User: The target is the tRNA-binding domain of the phenylalanine--tRNA ligase beta subunit from Blochmanniella floridana.

Target: SNKFYGIVIAKIIECQVHPSLADTWIMTVNSGGGNIINIITNNMNYNKNTKVVVANIGAILPNGNIIKQINIQGRKSEGVLCTFSMLGLNYYTQKGIIELPIDAPIGCNFY

Starting minibinder: SSSERFMAWLKDIYEEIEKLGGEEREKARKDFKEFLRGLRKFSREAGKKERADFIQSLIEKMS

Modelled complex:
Amino acid sequence: SNKFYGIVIAKIIECQVHPSLADTWIMTVNSGGGNIINIITNNMNYNKNTKVVVANIGAILPNGNIIKQINIQGRKSEGVLCTFSMLGLNYYTQKGIIELPIDAPIGCNFY
Amino acid sequence: SSSERFMAWLKDIYEEIEKLGGEEREKARKDFKEFLRGLRKFSREAGKKERADFIQSLIEKMS
């Protein structure tokens, strides 16, 4: 069975500036099976078409935290772009979003 | 290439883990190997033998 439900390979398909928050972006993300979600982030190092690891709403992170929808200044965030730290790999000093190769299969459970 | 950059990134993580000491390193090795097995799976499914073999070599170095 899938130990860490809801953690999937996804692709950033669009990035836009949050209308009212500085240094904040709204990412449109394809998480597979036609599931398109918005994720709000303050990390600007990611390009359109980057393959990423997403924790969907209801996902259970390795530390036991459960991902919930949040609303920030009138915009919803429907998941989290995972860092290594979020997946329990706390010893890596660079804390950026996990970037996967372009061939990574969108929608596949990571674990 | 995207694949080469990814493999270099995995190597950097491996090197950081190996600088840890004692119990902390052993826990990090265990956690990273689990992560690497997931990456190896999708690399094999995508037909990326070189990347899958590289990932396998990291797993073996921590075994």
């Amino acid at each position: 069975s899938n130990k860490f439900y809801g953690i999937v390979i996804a692709k950033i398909i669009e990035c836009q500036v949050h209308p009212s928050l500085a240094d904040t972006w709204i990412m449109t993300v394809n998480s597979g099976g036609g599931n398109i979600i918005n994720i709000i982030t303050n990390n600007m190092n990611y390009n359109k078409n980057t393959k990423v690891v997403v924790a969907n709403i209801g996902a259970i992170l390795p530390n036991g935290n459960i991902i919930k929808q949040i609303n920030i200044q009138g915009r919803k965030s429907e998941g989290v772009l995972c860092t290594f730290s979020m997946l329990g790999l706390n010893y890596y000093t660079q804390k950026g979003i996990i970037e996967l190769p372009i061939d990574a299969p969108i929608g596949c459970n990571f674990y | 290439s995207s694949s080469e950059r990814f493999m270099a990134w995995l190597k950097d993580i491996y090197e950081e883990i190996e600088k840890l000491g004692g119990e902390e390193r052993e826990k990090a090795r265990k956690d990273f190997k689990e992560f690497l097995r997931g990456l190896r799976k999708f690399s094999r499914e995508a037909g990326k033998k070189e990347r899958a073999d590289f990932i396998q070599s990291l797993i073996e170095k921590m075994s």

Advisor: All structures and outcomes here are computed predictions, untested by experiment.

User: Binder Phe35 touches target Phe84, Leu87, Leu89, Ile98 and Phe110. Does Phe35 to Tyr give better affinity?

Advisor: No, predicted affinity is far poorer, so the start remains the working design. No reliable pose emerges; the added hydroxyl may be costly to bury in this hydrophobic patch.

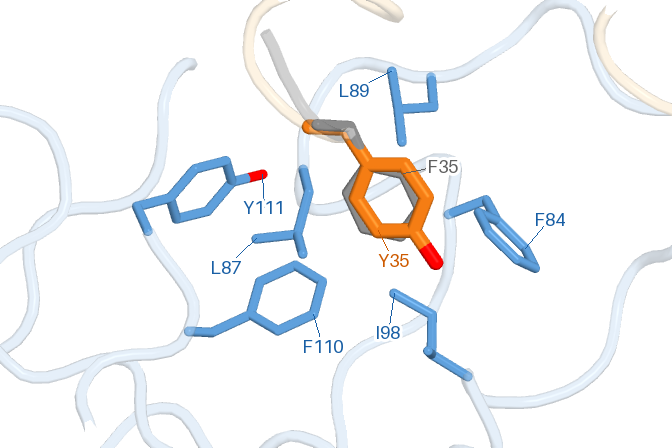
Phe35 (gray) to Tyr (orange), with target residues including Phe84, Leu87 and Phe110 in blue. Dashes in these pictures mark polar contacts in a single prediction; only those that persist from model to model count as bonds in the text.

User: Binder Ile13 rests against target Phe84 and Tyr92. How does Ile13 to Leu affect the bound state?

Advisor: Its modelled stability is about unchanged, and Ile13 stays. Leucine also reaches target Leu89, but binder Ala28 loses its backbone hydrogen bond to target Tyr91, perhaps offsetting that.

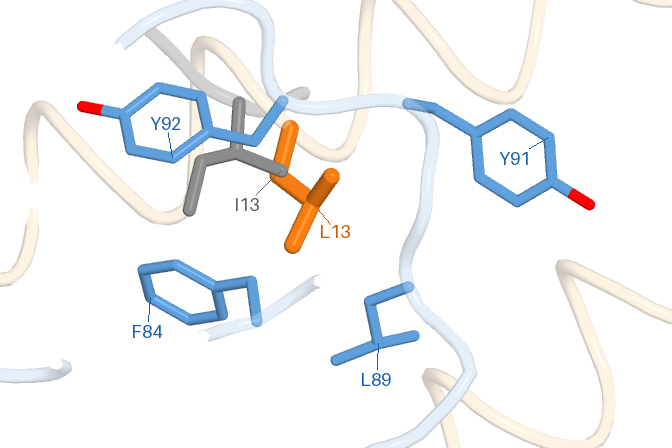
Ile13 to Leu, with target Phe84, Leu89, Tyr91 and Tyr92.

User: Binder Leu39 contacts target Phe110. Is Leu39 to Ala tolerated?

Advisor: Yes, and predicted affinity even improves greatly, making this the working design. Alanine only grazes Phe110, but binder Phe42 now meets that ring, and binder Lys41 hydrogen-bonds to the backbone of target Asn109. Less bulk probably lets the second helix seat better.

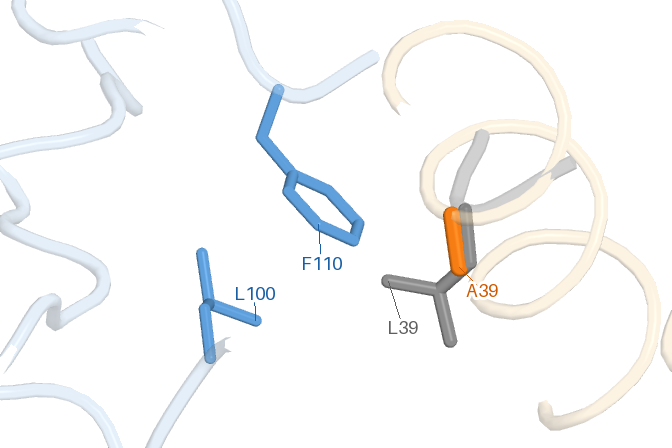
Leu39 to Ala, with target Leu100 and Phe110.

User: Binder Arg51 touches target Pro101 and forms a salt bridge with Asp103. Could Arg51 to Met boost binding?

Advisor: No, binding is expected to stay level, so Arg51 remains. Methionine keeps the proline contact, and binder Lys48 takes over the salt bridge, which may compensate.

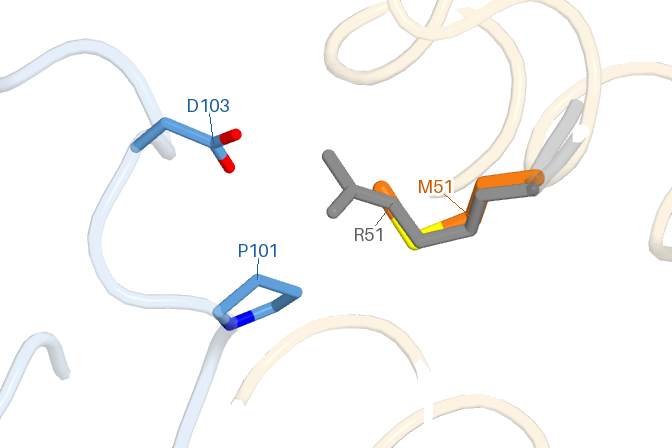
Arg51 to Met, with target Pro101 and Asp103.

User: Binder Ser2 touches target Pro101 and Ile102, hydrogen-bonding to the latter's backbone. Is Ser2 to Phe a gain or a loss?

Advisor: A large predicted loss, so it is dropped. The binder shifts, with the ring against target Ile9, Ala104, Pro105 and Phe110, and binder Phe6 leaves target Leu100 and Pro101. The ring probably cannot fit serine's site.

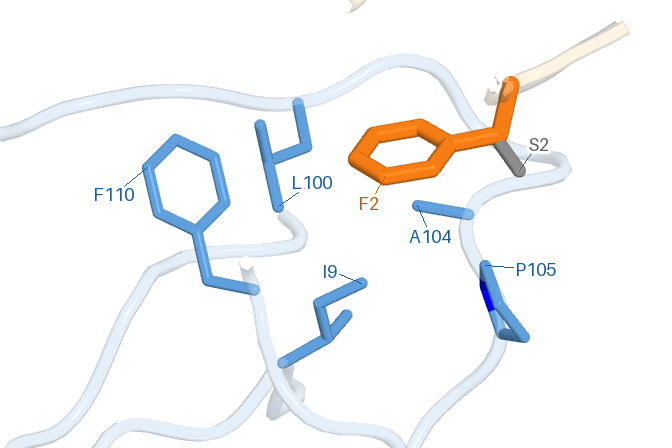
Ser2 to Phe, with target Ile9, Pro105 and Phe110, the old binder overlaid on the new pose.

User: Binder Lys48, in a loop, lies against target Asp103. Does Lys48 to Ile improve affinity?

Advisor: No, computed affinity is much poorer, and lysine stays. The variant has no dependable pose. Positive charge may matter beside the aspartate, or a branched residue may strain the loop.

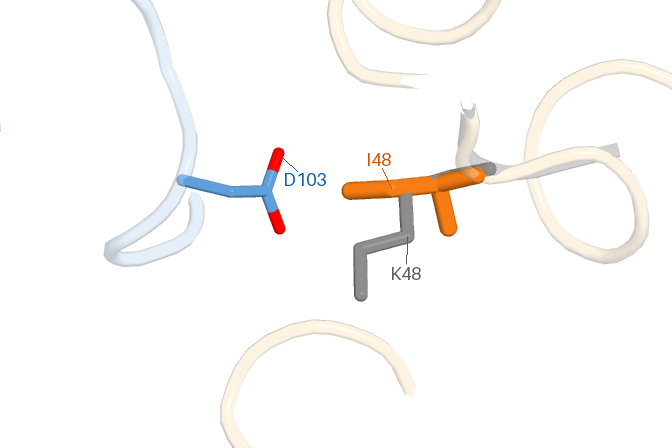
Lys48 to Ile, overlaid on the earlier pose, with target Asp103.

User: Binder Lys27, in the second helix, makes no lasting target contact. What does Lys27 to Leu do to the bound state?

Advisor: It is predicted to be strongly destabilised, so Lys27 stays. Leucine makes no lasting contact either, leaving the result unexplained by contacts.

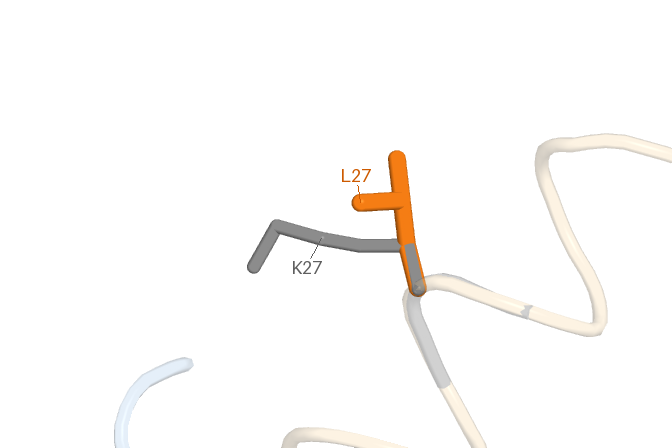
Lys27 to Leu, the old binder overlaid on the new pose, with no target residue near enough to draw.

User: Is binder Lys48 to Met tolerated at the contact with target Asp103?

Advisor: No, much predicted affinity is lost, and lysine is retained. The pose is again uncertain. Since methionine is unbranched, lost charge better explains both substitutions here.

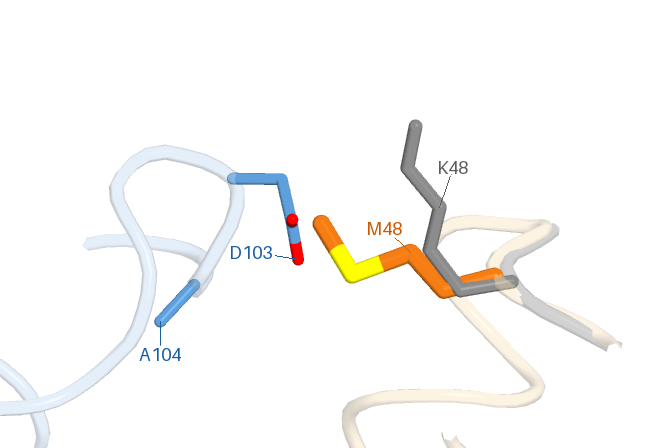
Lys48 to Met, overlaid on the earlier pose, with target Asp103 and Ala104.

User: Binder Ala39 just brushes target Phe110. Could Ala39 to Met boost binding?

Advisor: No, modelled binding falls sharply, and alanine stays. Methionine reaches target Leu100 and Phe110, but binder Lys41 and Trp9 lose their hydrogen bonds to target Asn109 and Gln94, respectively. Like leucine, it may prop the helix away.

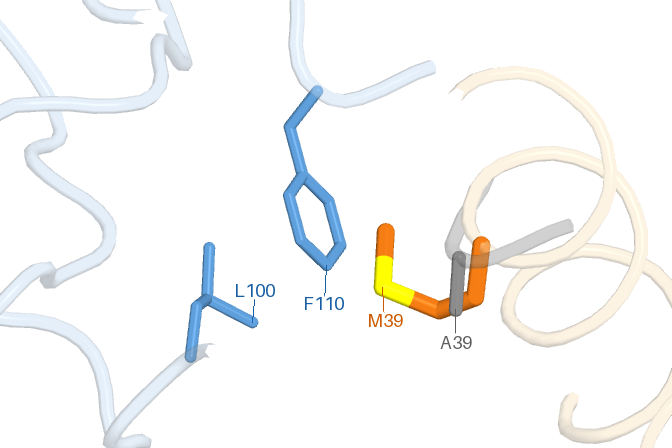
Ala39 to Met, with target Leu100 and Phe110.

User: Binder Phe35 now touches target Phe84, Leu87, Ile98 and Phe110. Is Phe35 to Lys a gain or a loss?

Advisor: A predicted loss, so it is set aside. Lysine keeps these contacts except Ile98 and hydrogen-bonds to target Tyr111 and the Leu87 backbone. That probably cannot repay placing a charge among hydrophobic residues.

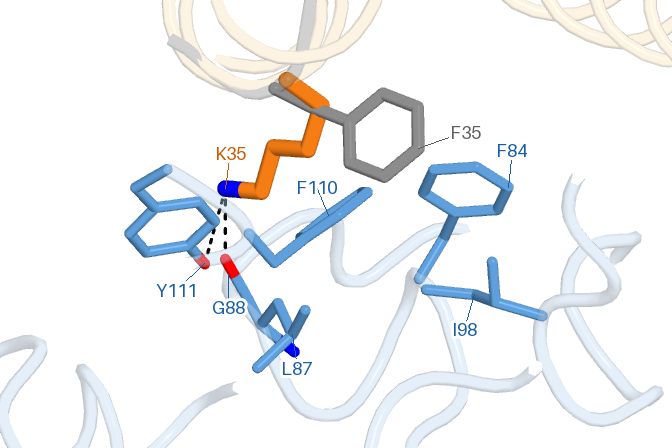
Phe35 to Lys, with target Leu87, Ile98 and Tyr111.

User: Does binder Ser2 to Tyr, at the contact with target Pro101 and Ile102, give better affinity?

Advisor: No, predicted affinity is far poorer, and serine stays. Tyrosine hydrogen-bonds to the backbone of target Phe110 and, through its own backbone, to Asp103. Yet the binder shifts and its Phe6 is displaced again, suggesting a ring is too bulky here.

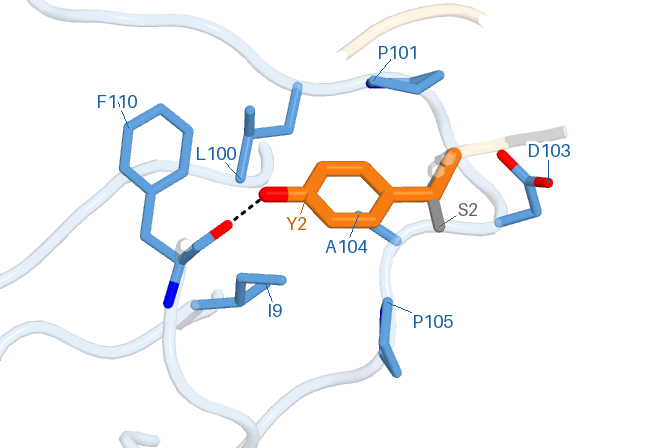
Ser2 to Tyr, with target Asp103 and Phe110, the old binder overlaid on the new pose.

User: How does binder Ala39 to Trp, at the glancing contact with target Phe110, affect the bound state?

Advisor: The modelled complex is destabilised, so alanine remains. Tryptophan touches target Ile9, Leu100, Ala104 and Phe110, hydrogen-bonding to the Phe110 backbone, but binder Phe32, Glu34 and Phe35 lose contacts. Its own interactions may partly repay the crowding, which would explain a milder loss than with methionine.

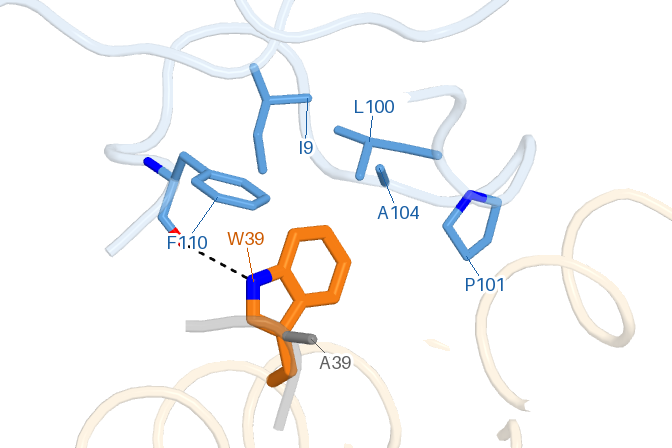
Ala39 to Trp, with target Ile9, Leu100, Ala104 and Phe110.

User: Binder Phe32 touches target Leu89, while binder Glu34 touches target Phe4 and forms a salt bridge with Lys3. Are Phe32 to Asn and Glu34 to Leu tolerated together?

Advisor: Yes, predicted affinity even improves, and both enter the working design. Asn32 keeps the Leu89 contact, and Leu34 lies against target Phe4, Pro62 and Tyr111. Covering that nonpolar surface may outweigh the salt bridge, though neither substitution is tested alone.

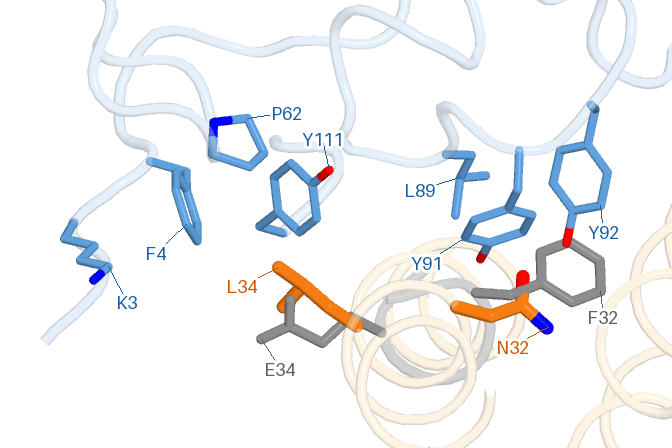
Phe32 to Asn and Glu34 to Leu, with target Lys3, Phe4, Pro62, Leu89 and Tyr111.

User: Binder Lys41 bonds to the backbone of target Asn109 and touches Tyr111; binder Glu45 touches target Cys108. Could Lys41 to Tyr with Glu45 to Asn boost binding?

Advisor: No, expected binding drops steeply, and neither is kept. There is no trustworthy pose. Losing lysine's hydrogen bond may contribute, but the two effects cannot be separated.

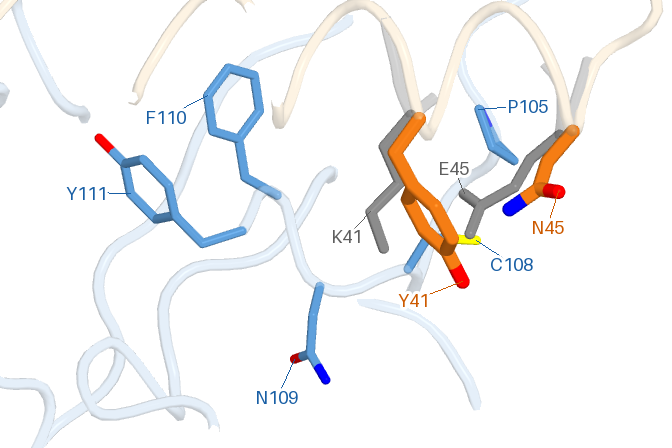
Lys41 to Tyr and Glu45 to Asn, overlaid on the earlier pose, with target Cys108, Asn109 and Tyr111.

User: Binder Phe35 currently contacts target Leu87, Leu89, Ile98 and Phe110. Is Phe35 to Tyr a gain or a loss in this setting?

Advisor: A predicted loss, so phenylalanine stays. Tyrosine holds these contacts except Ile98, again suggesting that the patch disfavors a polar group.

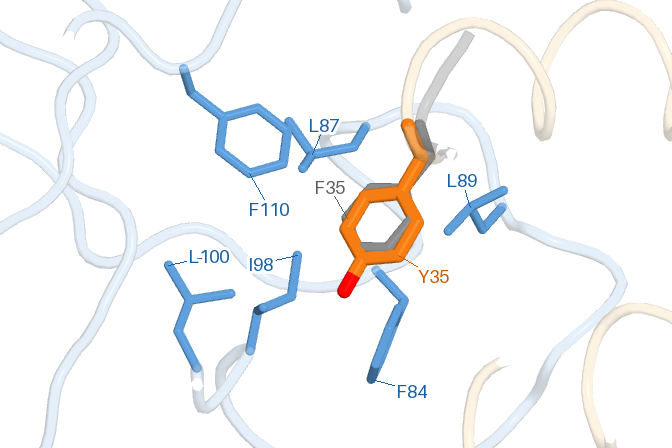
Phe35 to Tyr, with target Leu87, Leu89, Ile98 and Phe110.

User: Binder Trp9, in the first helix, touches target Phe84. Does Trp9 to Met give better affinity?

Advisor: Yes, computed affinity is better, and this becomes the working design. Methionine touches target Phe84 and Tyr92, while binder Glu16 gains hydrogen bonds to target Thr93. A slimmer, flexible side chain may let the helix settle against that loop.

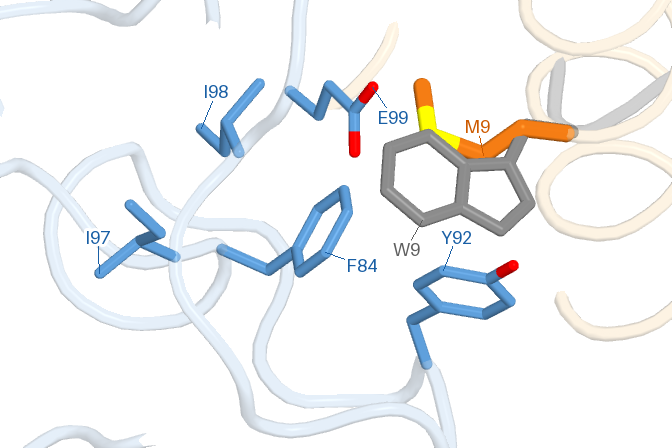
Trp9 to Met, with target Phe84, Tyr92 and Ile98.

User: Binder Leu34 covers target Phe4, Pro62 and Tyr111, and binder Phe35 meets target Leu87, Leu89, Ile98 and Phe110. How do Leu34 to Ala and Phe35 to Leu together affect the bound state?

Advisor: It is predicted to be destabilised, so neither is adopted. Ala34 reaches only target Tyr111, and Leu35 only target Phe84 and Phe110. Reduced hydrophobic coverage is the likely cause, though each substitution's share is unknown.

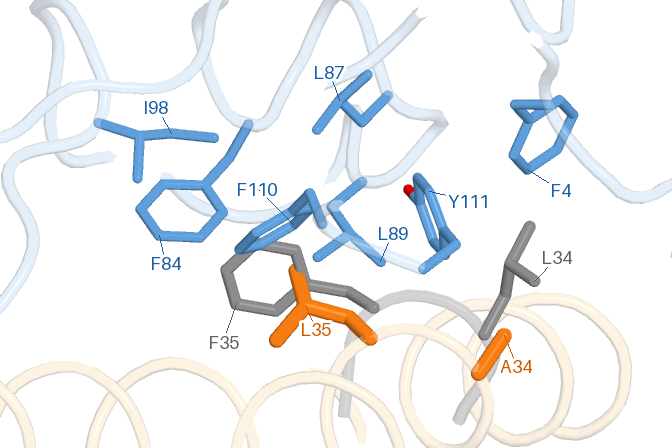
Leu34 to Ala and Phe35 to Leu, with target Phe4, Phe84, Phe110 and Tyr111.

User: Which variant ranks best overall?

Advisor: The one combining Trp9 to Met, Phe32 to Asn, Glu34 to Leu and Leu39 to Ala. It has a confidently modelled interface and is predicted to bind far better than the start.

Its sequence: SSSERFMAMLKDIYEEIEKLGGEEREKARKDNKLFLRGARKFSREAGKKERADFIQSLIEKMS

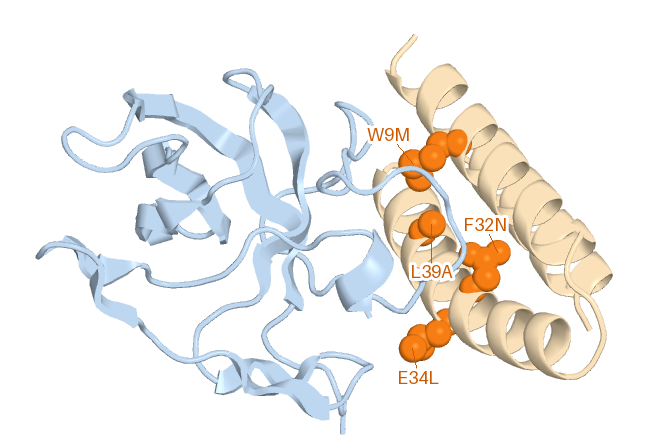
The final complex, with the target pale blue, the binder pale orange and the substituted side chains as orange spheres.

User: What does this target want from a binder?

Advisor: The predictions favor hydrophobic side chains fitted to a surface made mostly of loops. On the binder, that means phenylalanine at 35 against target Leu87, Leu89, Ile98 and Phe110, and methionine at 9 with isoleucine or leucine at 13 against target Phe84 and Tyr92. Leucine at 34 is favored alongside asparagine at 32. Alanine at 39 appears to leave room for binder Lys41 and Phe42 to engage.

Among polar binder residues, they favor serine at 2, lysine at 48 beside target Asp103, and keeping Lys27 and the Lys41 and Glu45 pair. They disfavor aromatic rings at 2, bulk at 39, polar groups at 35 and hydrophobic replacements at 48. Extra contacts at one position can come at the expense of the fit elsewhere.